# A nanobody against a Mycoplasma-family YlxR protein

A glutamate on a helix of the target, the YlxR family protein from Mesomycoplasma, sits among aromatic side chains of the starting nanobody and accepts a hydrogen bond from a tyrosine.

Target sequence: MNLNYNRKCIVCQQVLHVTKLLRFVYKNKQVSIDDLSQNSKISGRGAYVCKQEDQIALLFKKRLLNRSFKTKINSEIYEQLLVEVEKNGQKRTP

Starting nanobody: QVQLQESGGGLVQAGGSLRLSCAASGTISPNAFLGWYRQAPGKEREFVAAILGDDVTAYADSVKGRFTISRDNAKNTVYLQMNSLKPEDTAVYYCAVGRFLVGLGGGETYWGQGTQVTVSS

Predicted complex (target, then binder):
């Protein structure tokens, strides 16, 4: 997939190049984080947030994915996403 | 630049409780991730608990319902209340401060030196 496109951040509402954004993907009633640095893009509806600590924190504090995905995302899913952000900071060996 | 100092570890019998503290020096963003990790001998360091701001928390499955993370912003300190301790909880516990983006390819995580927790039967 070519990463030469722009998307709107759901926190600050600015339109930015996708390389400045983190993508959350909704598919099959699950939410995952898409690292767009890979050759392929995770299939599903995307919500984009600036790669900035305060905006990512606001997403979790206000549970902004509910509005973006037009569905009630359970608090357990938000907890799992926060853990995933933390685990990816630990250099895991596949 | 942040320095972290853990305290409160020690030897405790199974079923007992301990409260770990992590005092931070320097400026920490109110939106910074704060967390606890642990490492048993011969094992990889594993996630235990995290807190974002004052009230958004996450726990590893192995500690849910037994451990509670909390934060005192006035004292610049993070706590881990550990109840119903098991021998499997024996490890060196580390405090960490990082950015959300560390897990997604950005920023740095600052670590404390660790405090030993030993749970005997």
């Amino acid at each position: 997939m070519n990463l030469n496109y722009n998307r709107k951040c759901i926190v600050c509402q600015q339109v930015l190049h996708v390389t400045k954004l983190l993508r959350f993907v909704y598919k099959n009633k699950q939410v995952s984080i898409d690292d767009l640095s890979q050759n392929s893009k995770i299939s599903g509806r995307g919500a984009y947030v600036c790669k900035q600590e305060d905006q990512i924190a606001l997403l979790f504090k206000k549970r902004l994915l509910n509005r973006s995905f037009k569905t009630k995302i359970n608090s357990e899913i938000y907890e799992q996403l926060l853990v995933e952000v933390e685990k990816n900071g630990q250099k895991r060996t596949p | 630049q942040v320095q972290l100092q853990e305290s409160g570890g020690g030897l405790v019998q199974a079923g007992g409780s301990l409260r770990l503290s992590c005092a931070a020096s320097g400026t920490i963003s109110p939106n910074a991730f704060l967390g606890w990790y642990r490492q048993a001998p011969g094992k990889e360091r594993e996630f235990v608990a995290a807190i974002l701001g004052d009230d958004v928390t996450a726990y590893a499955d192995s500690v849910k319902g037994r451990f509670t993370i909390s934060r005192d912003n006035a004292k610049n300190t993070v706590y881990l209340q550990m109840n119903s301790l098991k021998p499997e909880d024996t490890a060196v516990y580390y405090c960490a401060v990082g950015r959300f983006l560390v897990g997604l390819g950005g920023g740095e995580t600052y670590w404390g030196q660790g405090t030993q927790v030993t749970v005997s039967s």

Every structure and binding effect described here comes from computation, not experiment. Numbering runs sequentially along each chain rather than by an antibody scheme. Target residues, such as that glutamate, target Glu86, are labelled as such; all others belong to the binder. Each step alters the running best, initially the starting nanobody, in its binding loops CDR1, CDR2 and CDR3.

## CDR2 and CDR3 along the target helices

Step 1. Is Leu52Tyr + Tyr59Asn predicted to make the binder stickier?

Result: No, less sticky. In CDR2, Leu52 rests against target Ala57, and the Tyr59 backbone hydrogen-bonds to target Glu79. The variant has no reliable pose, so crowding by the larger ring is only a guess.

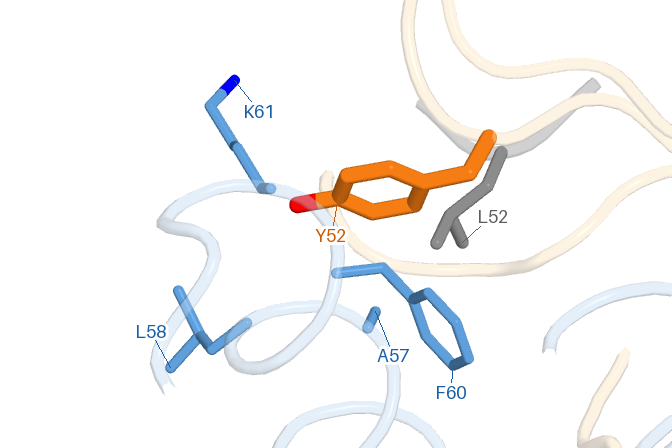
Leu52Tyr near target Ala57, Phe60 and Lys61, with the old side chain gray, the new one orange and target residues blue. The close-ups each come from a single predicted structure, whose polar contacts are dashed; the text counts only contacts that most of the models share.

Step 2. Is Val56Leu + Leu101Ser + Gly107Arg likely to gain or lose affinity?

Result: A gain is predicted, making this the running best. The pose shifts, and CDR2's longer Leu56 reaches target Phe60 as well as Lys61. In CDR3, Ser101 gives up leucine's contact with target Ile56. Arg107, replacing a glycine with no steady contact, forms a salt bridge with target Glu86 and hydrogen-bonds to the backbone of target Val85 and Glu86. No single substitution can take the credit.

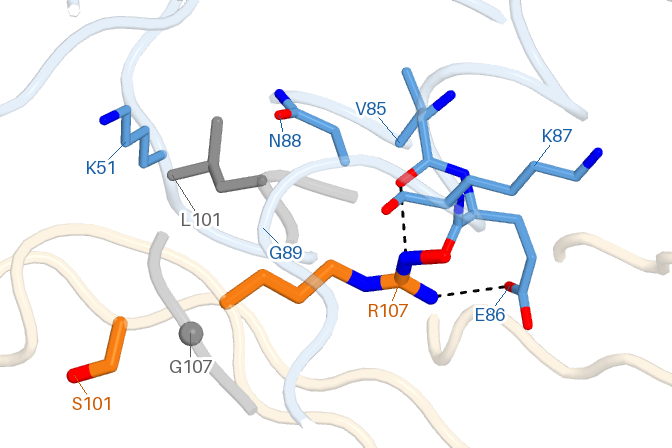
Gly107Arg and Leu101Ser with target Lys51, Val85 and Glu86, the old binder overlaid on the new pose.

## CDR1 and its neighbouring loops

Step 3. Is Ser29Thr + Gly35Met predicted to be favourable or unfavourable for binding?

Result: Unfavourable. Both CDR1 positions previously only graze the target. Thr29 now hydrogen-bonds to target Glu53 and Met35 lies against target Glu86, so the contacts do not explain the loss.

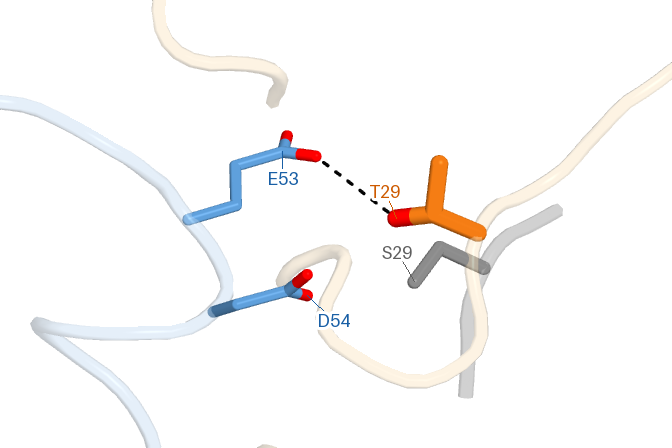
Ser29Thr beside target Glu53 and Asp54.

Step 4. Should Leu56Ile + Gly98Ser + Phe100Val make the binder stickier?

Result: No, it is modelled as less sticky. Ile56 keeps leucine's partners, and CDR3's Ser98 adds a hydrogen bond to target Glu86. Val100, however, loses the phenyl ring's contacts with target Ile56 and Val85, plausibly leaving that nonpolar patch uncovered.

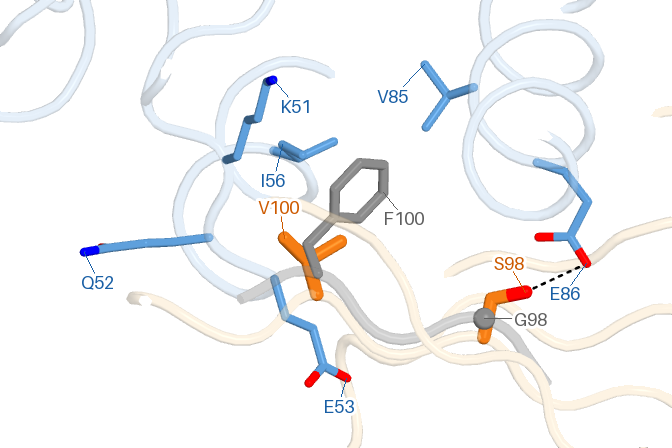
Phe100Val and Gly98Ser with target Ile56, Val85 and Glu86.

Step 5. Would Ser29Arg + Phe33His gain or lose predicted affinity?

Result: It would lose, and no dependable pose emerges. Ser29 only brushes target Asp54, but CDR1's Phe33 covers target Ile56, Leu82 and Val85. Polar histidine probably suits that greasy surface less well.

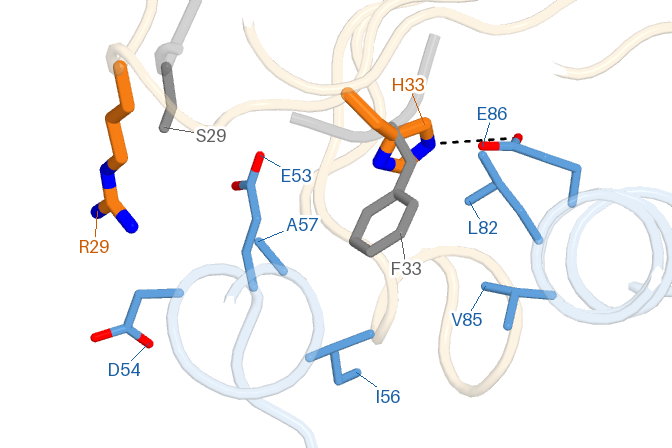
Phe33His and Ser29Arg with target Asp54, Ile56, Leu82 and Val85.

## CDR2 beside target Glu79 and Leu82

Step 6. Is the computed effect of Ala58Leu + Tyr110His favourable or unfavourable?

Result: Strongly unfavourable, with the pose uncertain. CDR3's Tyr110 has no steady contact, whereas CDR2's small Ala58 fits against target Glu79 and Leu82. Leucine may lack room there.

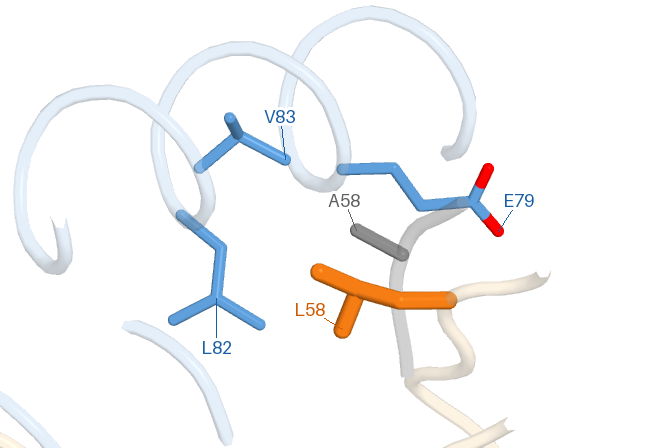
Ala58Leu near target Glu79, Leu82 and Val83.

Step 7. Is Gly35Tyr + Ala58Tyr expected to make the binder stickier?

Result: No, far less sticky, again without a trustworthy pose. Large rings replace small residues beside target Glu86 and Leu82, respectively. Together with steps 3 and 6, this suggests little tolerance for bulk at these positions.

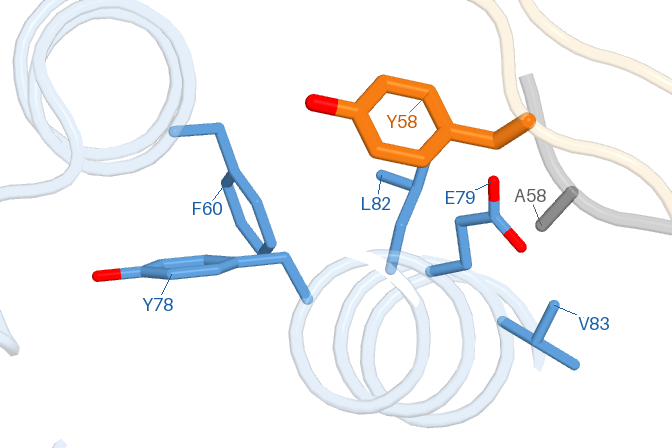
Ala58Tyr near target Glu79, Leu82 and Val83.

## CDR3 and the edges of the site

Step 8. Is Leu34Pro + Arg107Ser likely to gain or lose affinity?

Result: A loss is predicted. Short Ser107 makes none of arginine's bonds to target Val85 and Glu86, and the pose shifts. Pro34 loses only a faint contact with target Glu86, though proline could also distort CDR1.

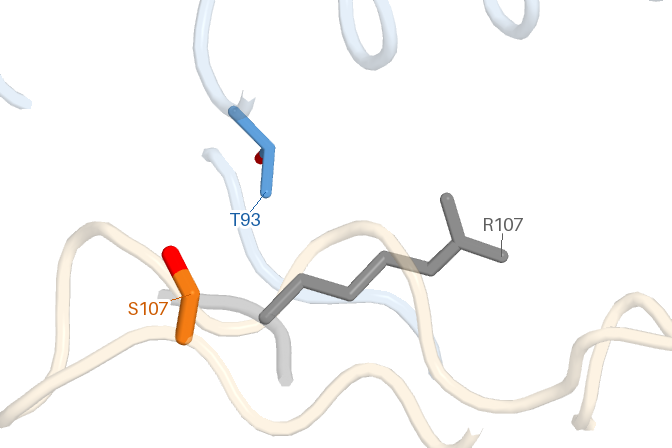
Arg107Ser with target Thr93, the old binder overlaid on the new pose.

Step 9. Is Phe100Trp + Val102Ile predicted to be favourable or unfavourable?

Result: Favourable, and it becomes the running best. Trp100 keeps phenylalanine's contacts with target Lys51, Gln52, Ile56 and Val85 and adds Glu53. Residue 102 moves from target Gln52 to Lys51. The broader ring may cover this surface better, although the pair is tested together.

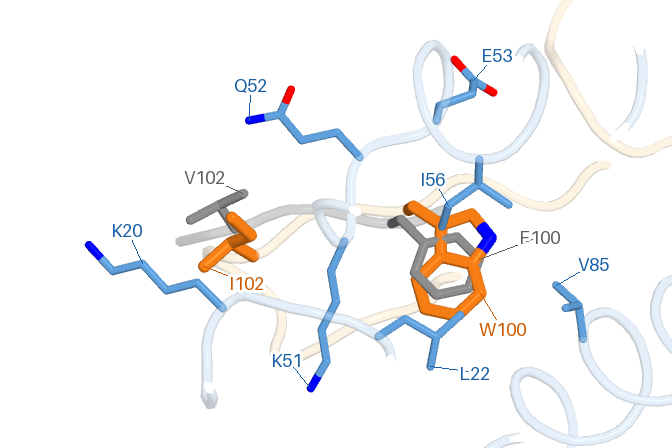
Phe100Trp and Val102Ile with target Lys51, Gln52, Glu53, Ile56 and Val85.

## CDR1 and the central patch

Step 10. Should Pro30Asp + Thr57Tyr make the binder stickier?

Result: No, it is predicted to be less sticky. CDR1's residue 30 still only skims target Lys61, and CDR2's Tyr57 brushes target Leu82 in addition to threonine's Glu79. Such faint contacts leave the loss unexplained.

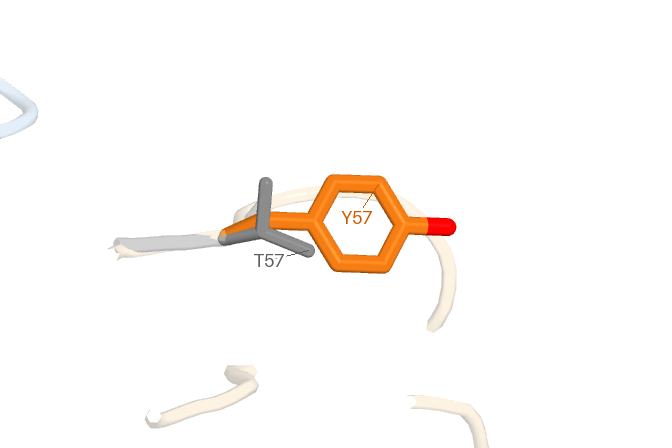
Thr57Tyr, with no target residue close enough to draw.

Step 11. Would Phe33His + Thr109Ile gain or lose computed affinity?

Result: It would lose. His33 meets target Glu53, abandoning phenylalanine's nonpolar partners, target Ile56, Phe60, Leu82 and Val85. CDR3's Ile109 lacks a hydroxyl and loses threonine's hydrogen bond to target Gln90. Either could hurt, though step 5 also casts suspicion on histidine.

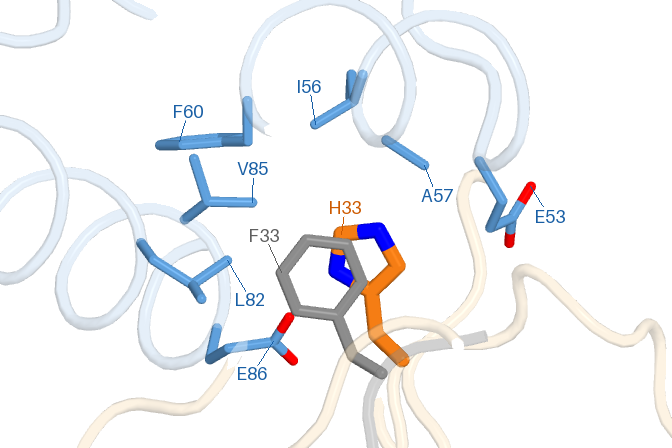
Phe33His with target Glu53, Ile56, Phe60, Leu82 and Val85.

## CDR3 and the target glutamates

Step 12. Is the modelled effect of Gly98Thr + Glu108Thr favourable or unfavourable?

Result: Favourable, giving a new running best. Thr98 hydrogen-bonds to target Glu86, which Gly98 did not, while Arg107 loses its salt bridge there. Ser29, Asn31 and Arg99 gain contacts with target Glu53. Residue 108 has no steady contact either way, but removing its charge may ease repulsion from this acidic surface. Ser98 makes the same bond in step 4, so that bond guarantees no gain.

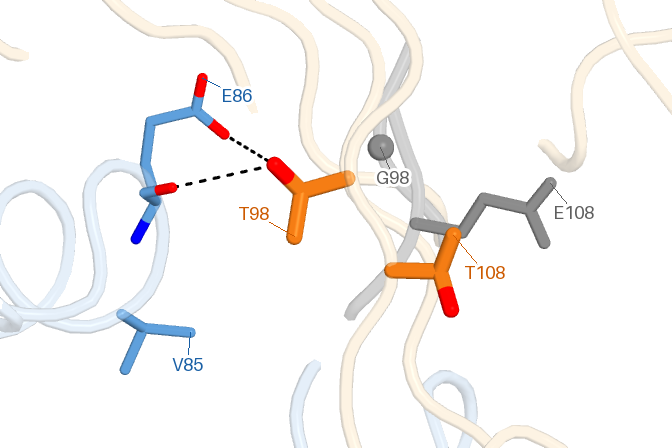
Gly98Thr and Glu108Thr with target Val85 and Glu86.

## CDR2 beside target Phe60

Step 13. Is Pro30Trp + Leu52Arg + Gly106Glu predicted to make the binder stickier?

Result: No, far less sticky, and its placement is uncertain. Pro30 and CDR3's Gly106 are marginal contacts, but Leu52 nestles against target Ala57 and Phe60. Putting a charge on that nonpolar surface is one plausible cause.

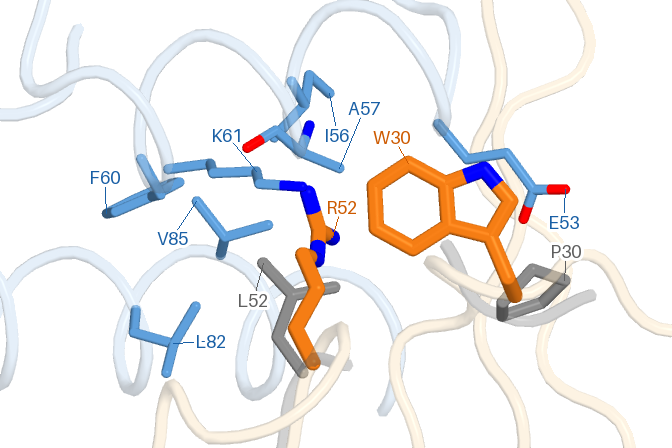
Leu52Arg and Pro30Trp with target Ala57, Phe60 and Lys61.

Step 14. Is Leu56Glu + Arg99Asn likely to gain or lose affinity?

Result: A large loss is predicted, with no convincing pose. Glutamate replaces the leucine lying against target Phe60 and Lys61, and neutral asparagine cannot reproduce the salt bridge from CDR3's Arg99 to target Glu53. Both could contribute.

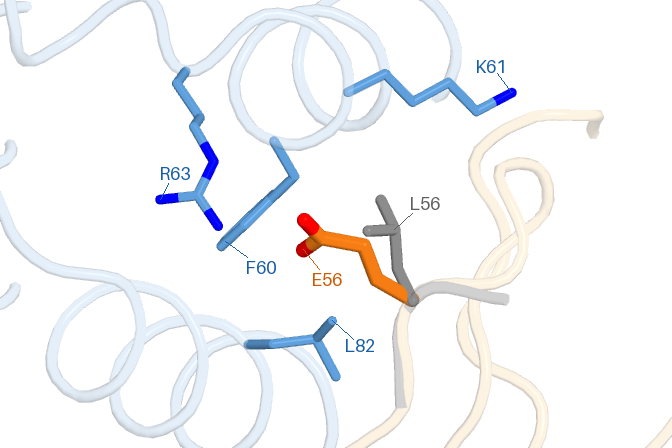
Leu56Glu with target Phe60 and Lys61, the variant overlaid on the earlier design's pose.

## Around target Leu82 and Glu86

Step 15. Is Phe33Val + Ala50Leu predicted to be favourable or unfavourable?

Result: Unfavourable. Val33 reaches only target Leu82, whereas phenylalanine spans target Ile56, Phe60, Val85 and Glu86. CDR2's Leu50 adds target Val83 to alanine's Glu86 contact, but framework Tyr37 and Phe47 no longer press against that glutamate. The bulk seems to be moved to the wrong place.

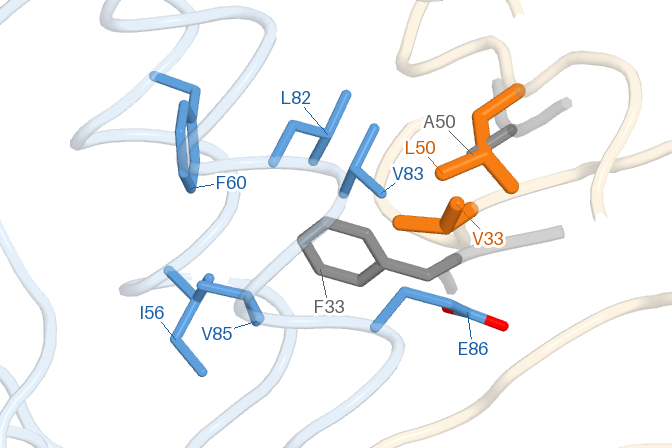
Phe33Val and Ala50Leu with target Ile56, Leu82, Val83 and Glu86.

Step 16. Should Leu34Gly + Ala58Gly make the binder stickier?

Result: Yes, it is computed to be stickier and becomes the running best. Gly34 loses a faint contact with target Glu86, and Gly58 only grazes target Glu79, where alanine rested. Meanwhile, Leu52 reaches target Leu82 and framework Lys64 forms a salt bridge with target Glu79. Trimming may let CDR2 settle closer, consistent with steps 6 and 7.

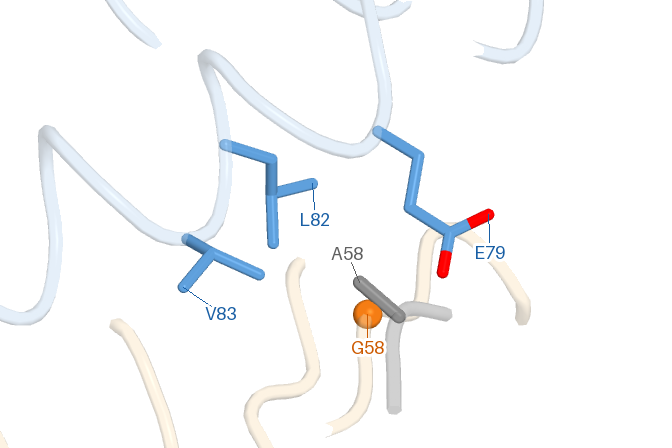
Ala58Gly near target Glu79, Leu82 and Val83.

## The target loop from Lys51 to Glu53

Step 17. Would Ala32Tyr + Gly106Gln gain or lose predicted affinity?

Result: It would lose heavily. CDR1's Tyr32, like alanine, hardly meets target Glu53, and Gln106 loses glycine's light touch on target Lys51. The hydrogen bonds from Ser29 to target Glu53 and Thr98 to target Glu86 vanish, suggesting that the added bulk disturbs neighbours.

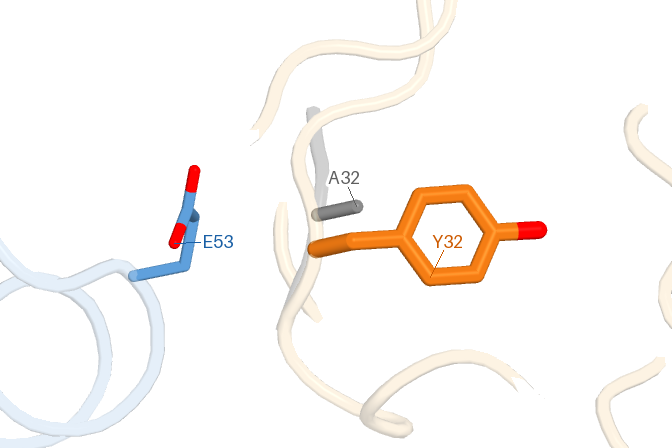
Ala32Tyr beside target Glu53.

Step 18. Is the computed effect of Tyr59His + Ser101Gly favourable or unfavourable?

Result: Neither; it looks neutral, and the running best stays. Residue 59 remains marginal near target Val83. Ser101's backbone bond to target Lys51 disappears, as do backbone bonds from Trp100 and Ile102. The contacts do not explain why this costs so little.

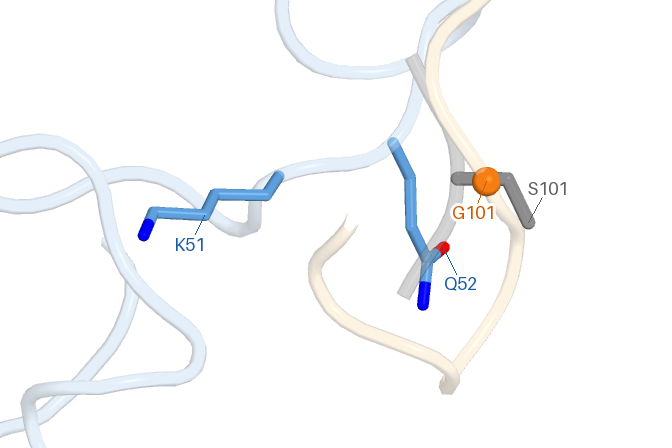
Ser101Gly beside target Lys51 and Gln52.

Step 19. Is Leu52Pro + Ser101Leu predicted to make the binder stickier?

Result: No, far less sticky. Pro52 keeps target Leu82 but loses Ala57 and Phe60, while Leu101 loses the backbone bond to target Lys51. Because step 18 tolerates losing that bond, proline's short reach or leucine's bulk seems the likelier cause.

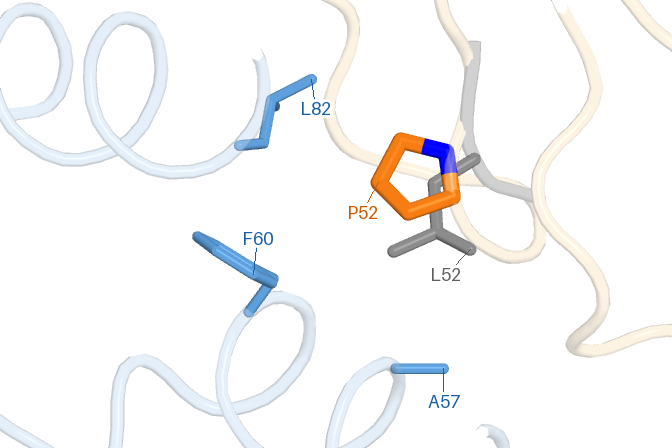
Leu52Pro with target Ala57, Phe60 and Leu82.

## What this target wants

The overall best comes from step 16, with a confidently modelled interface and far better predicted binding than the start. It carries Leu34Gly + Val56Leu + Ala58Gly + Gly98Thr + Phe100Trp + Leu101Ser + Val102Ile + Gly107Arg + Glu108Thr.

Final nanobody: QVQLQESGGGLVQAGGSLRLSCAASGTISPNAFGGWYRQAPGKEREFVAAILGDDLTGYADSVKGRFTISRDNAKNTVYLQMNSLKPEDTAVYYCAVTRWSIGLGGRTTYWGQGTQVTVSS

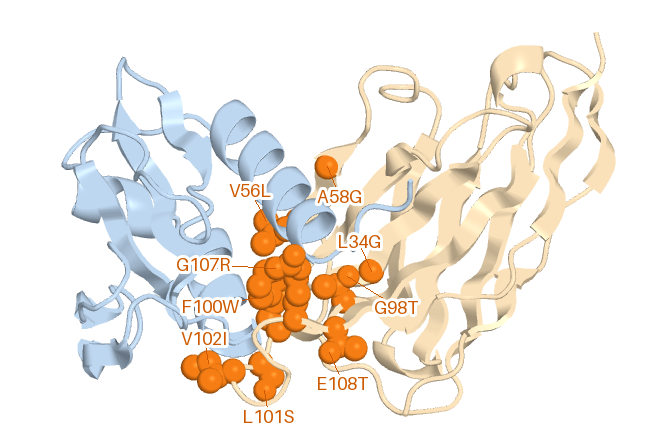
The final complex, with the target pale blue, the binder pale orange and side chains that differ from the start as orange spheres.

Substitutions always come in groups, so preferences at single positions are inferences. The predictions favour large aromatics, Phe33 and Trp100, over target Ile56 and Val85, and leucines at 52 and 56 against target Phe60.

Around this nonpolar core, they favour polar partners for the glutamates: Tyr37 and Thr98 for target Glu86, Ser29 and Arg99 for target Glu53, and Lys64 for target Glu79. Arg107 finishes bonded to the backbone of target Asn88, while a small residue at 101 and Ile102 lie along target Lys51.

They disfavour bulk at 32, 35, 50, 58 and 106, charge at 52 or 56, tyrosine or proline at 52, and shrinking the rings at 33 or 100.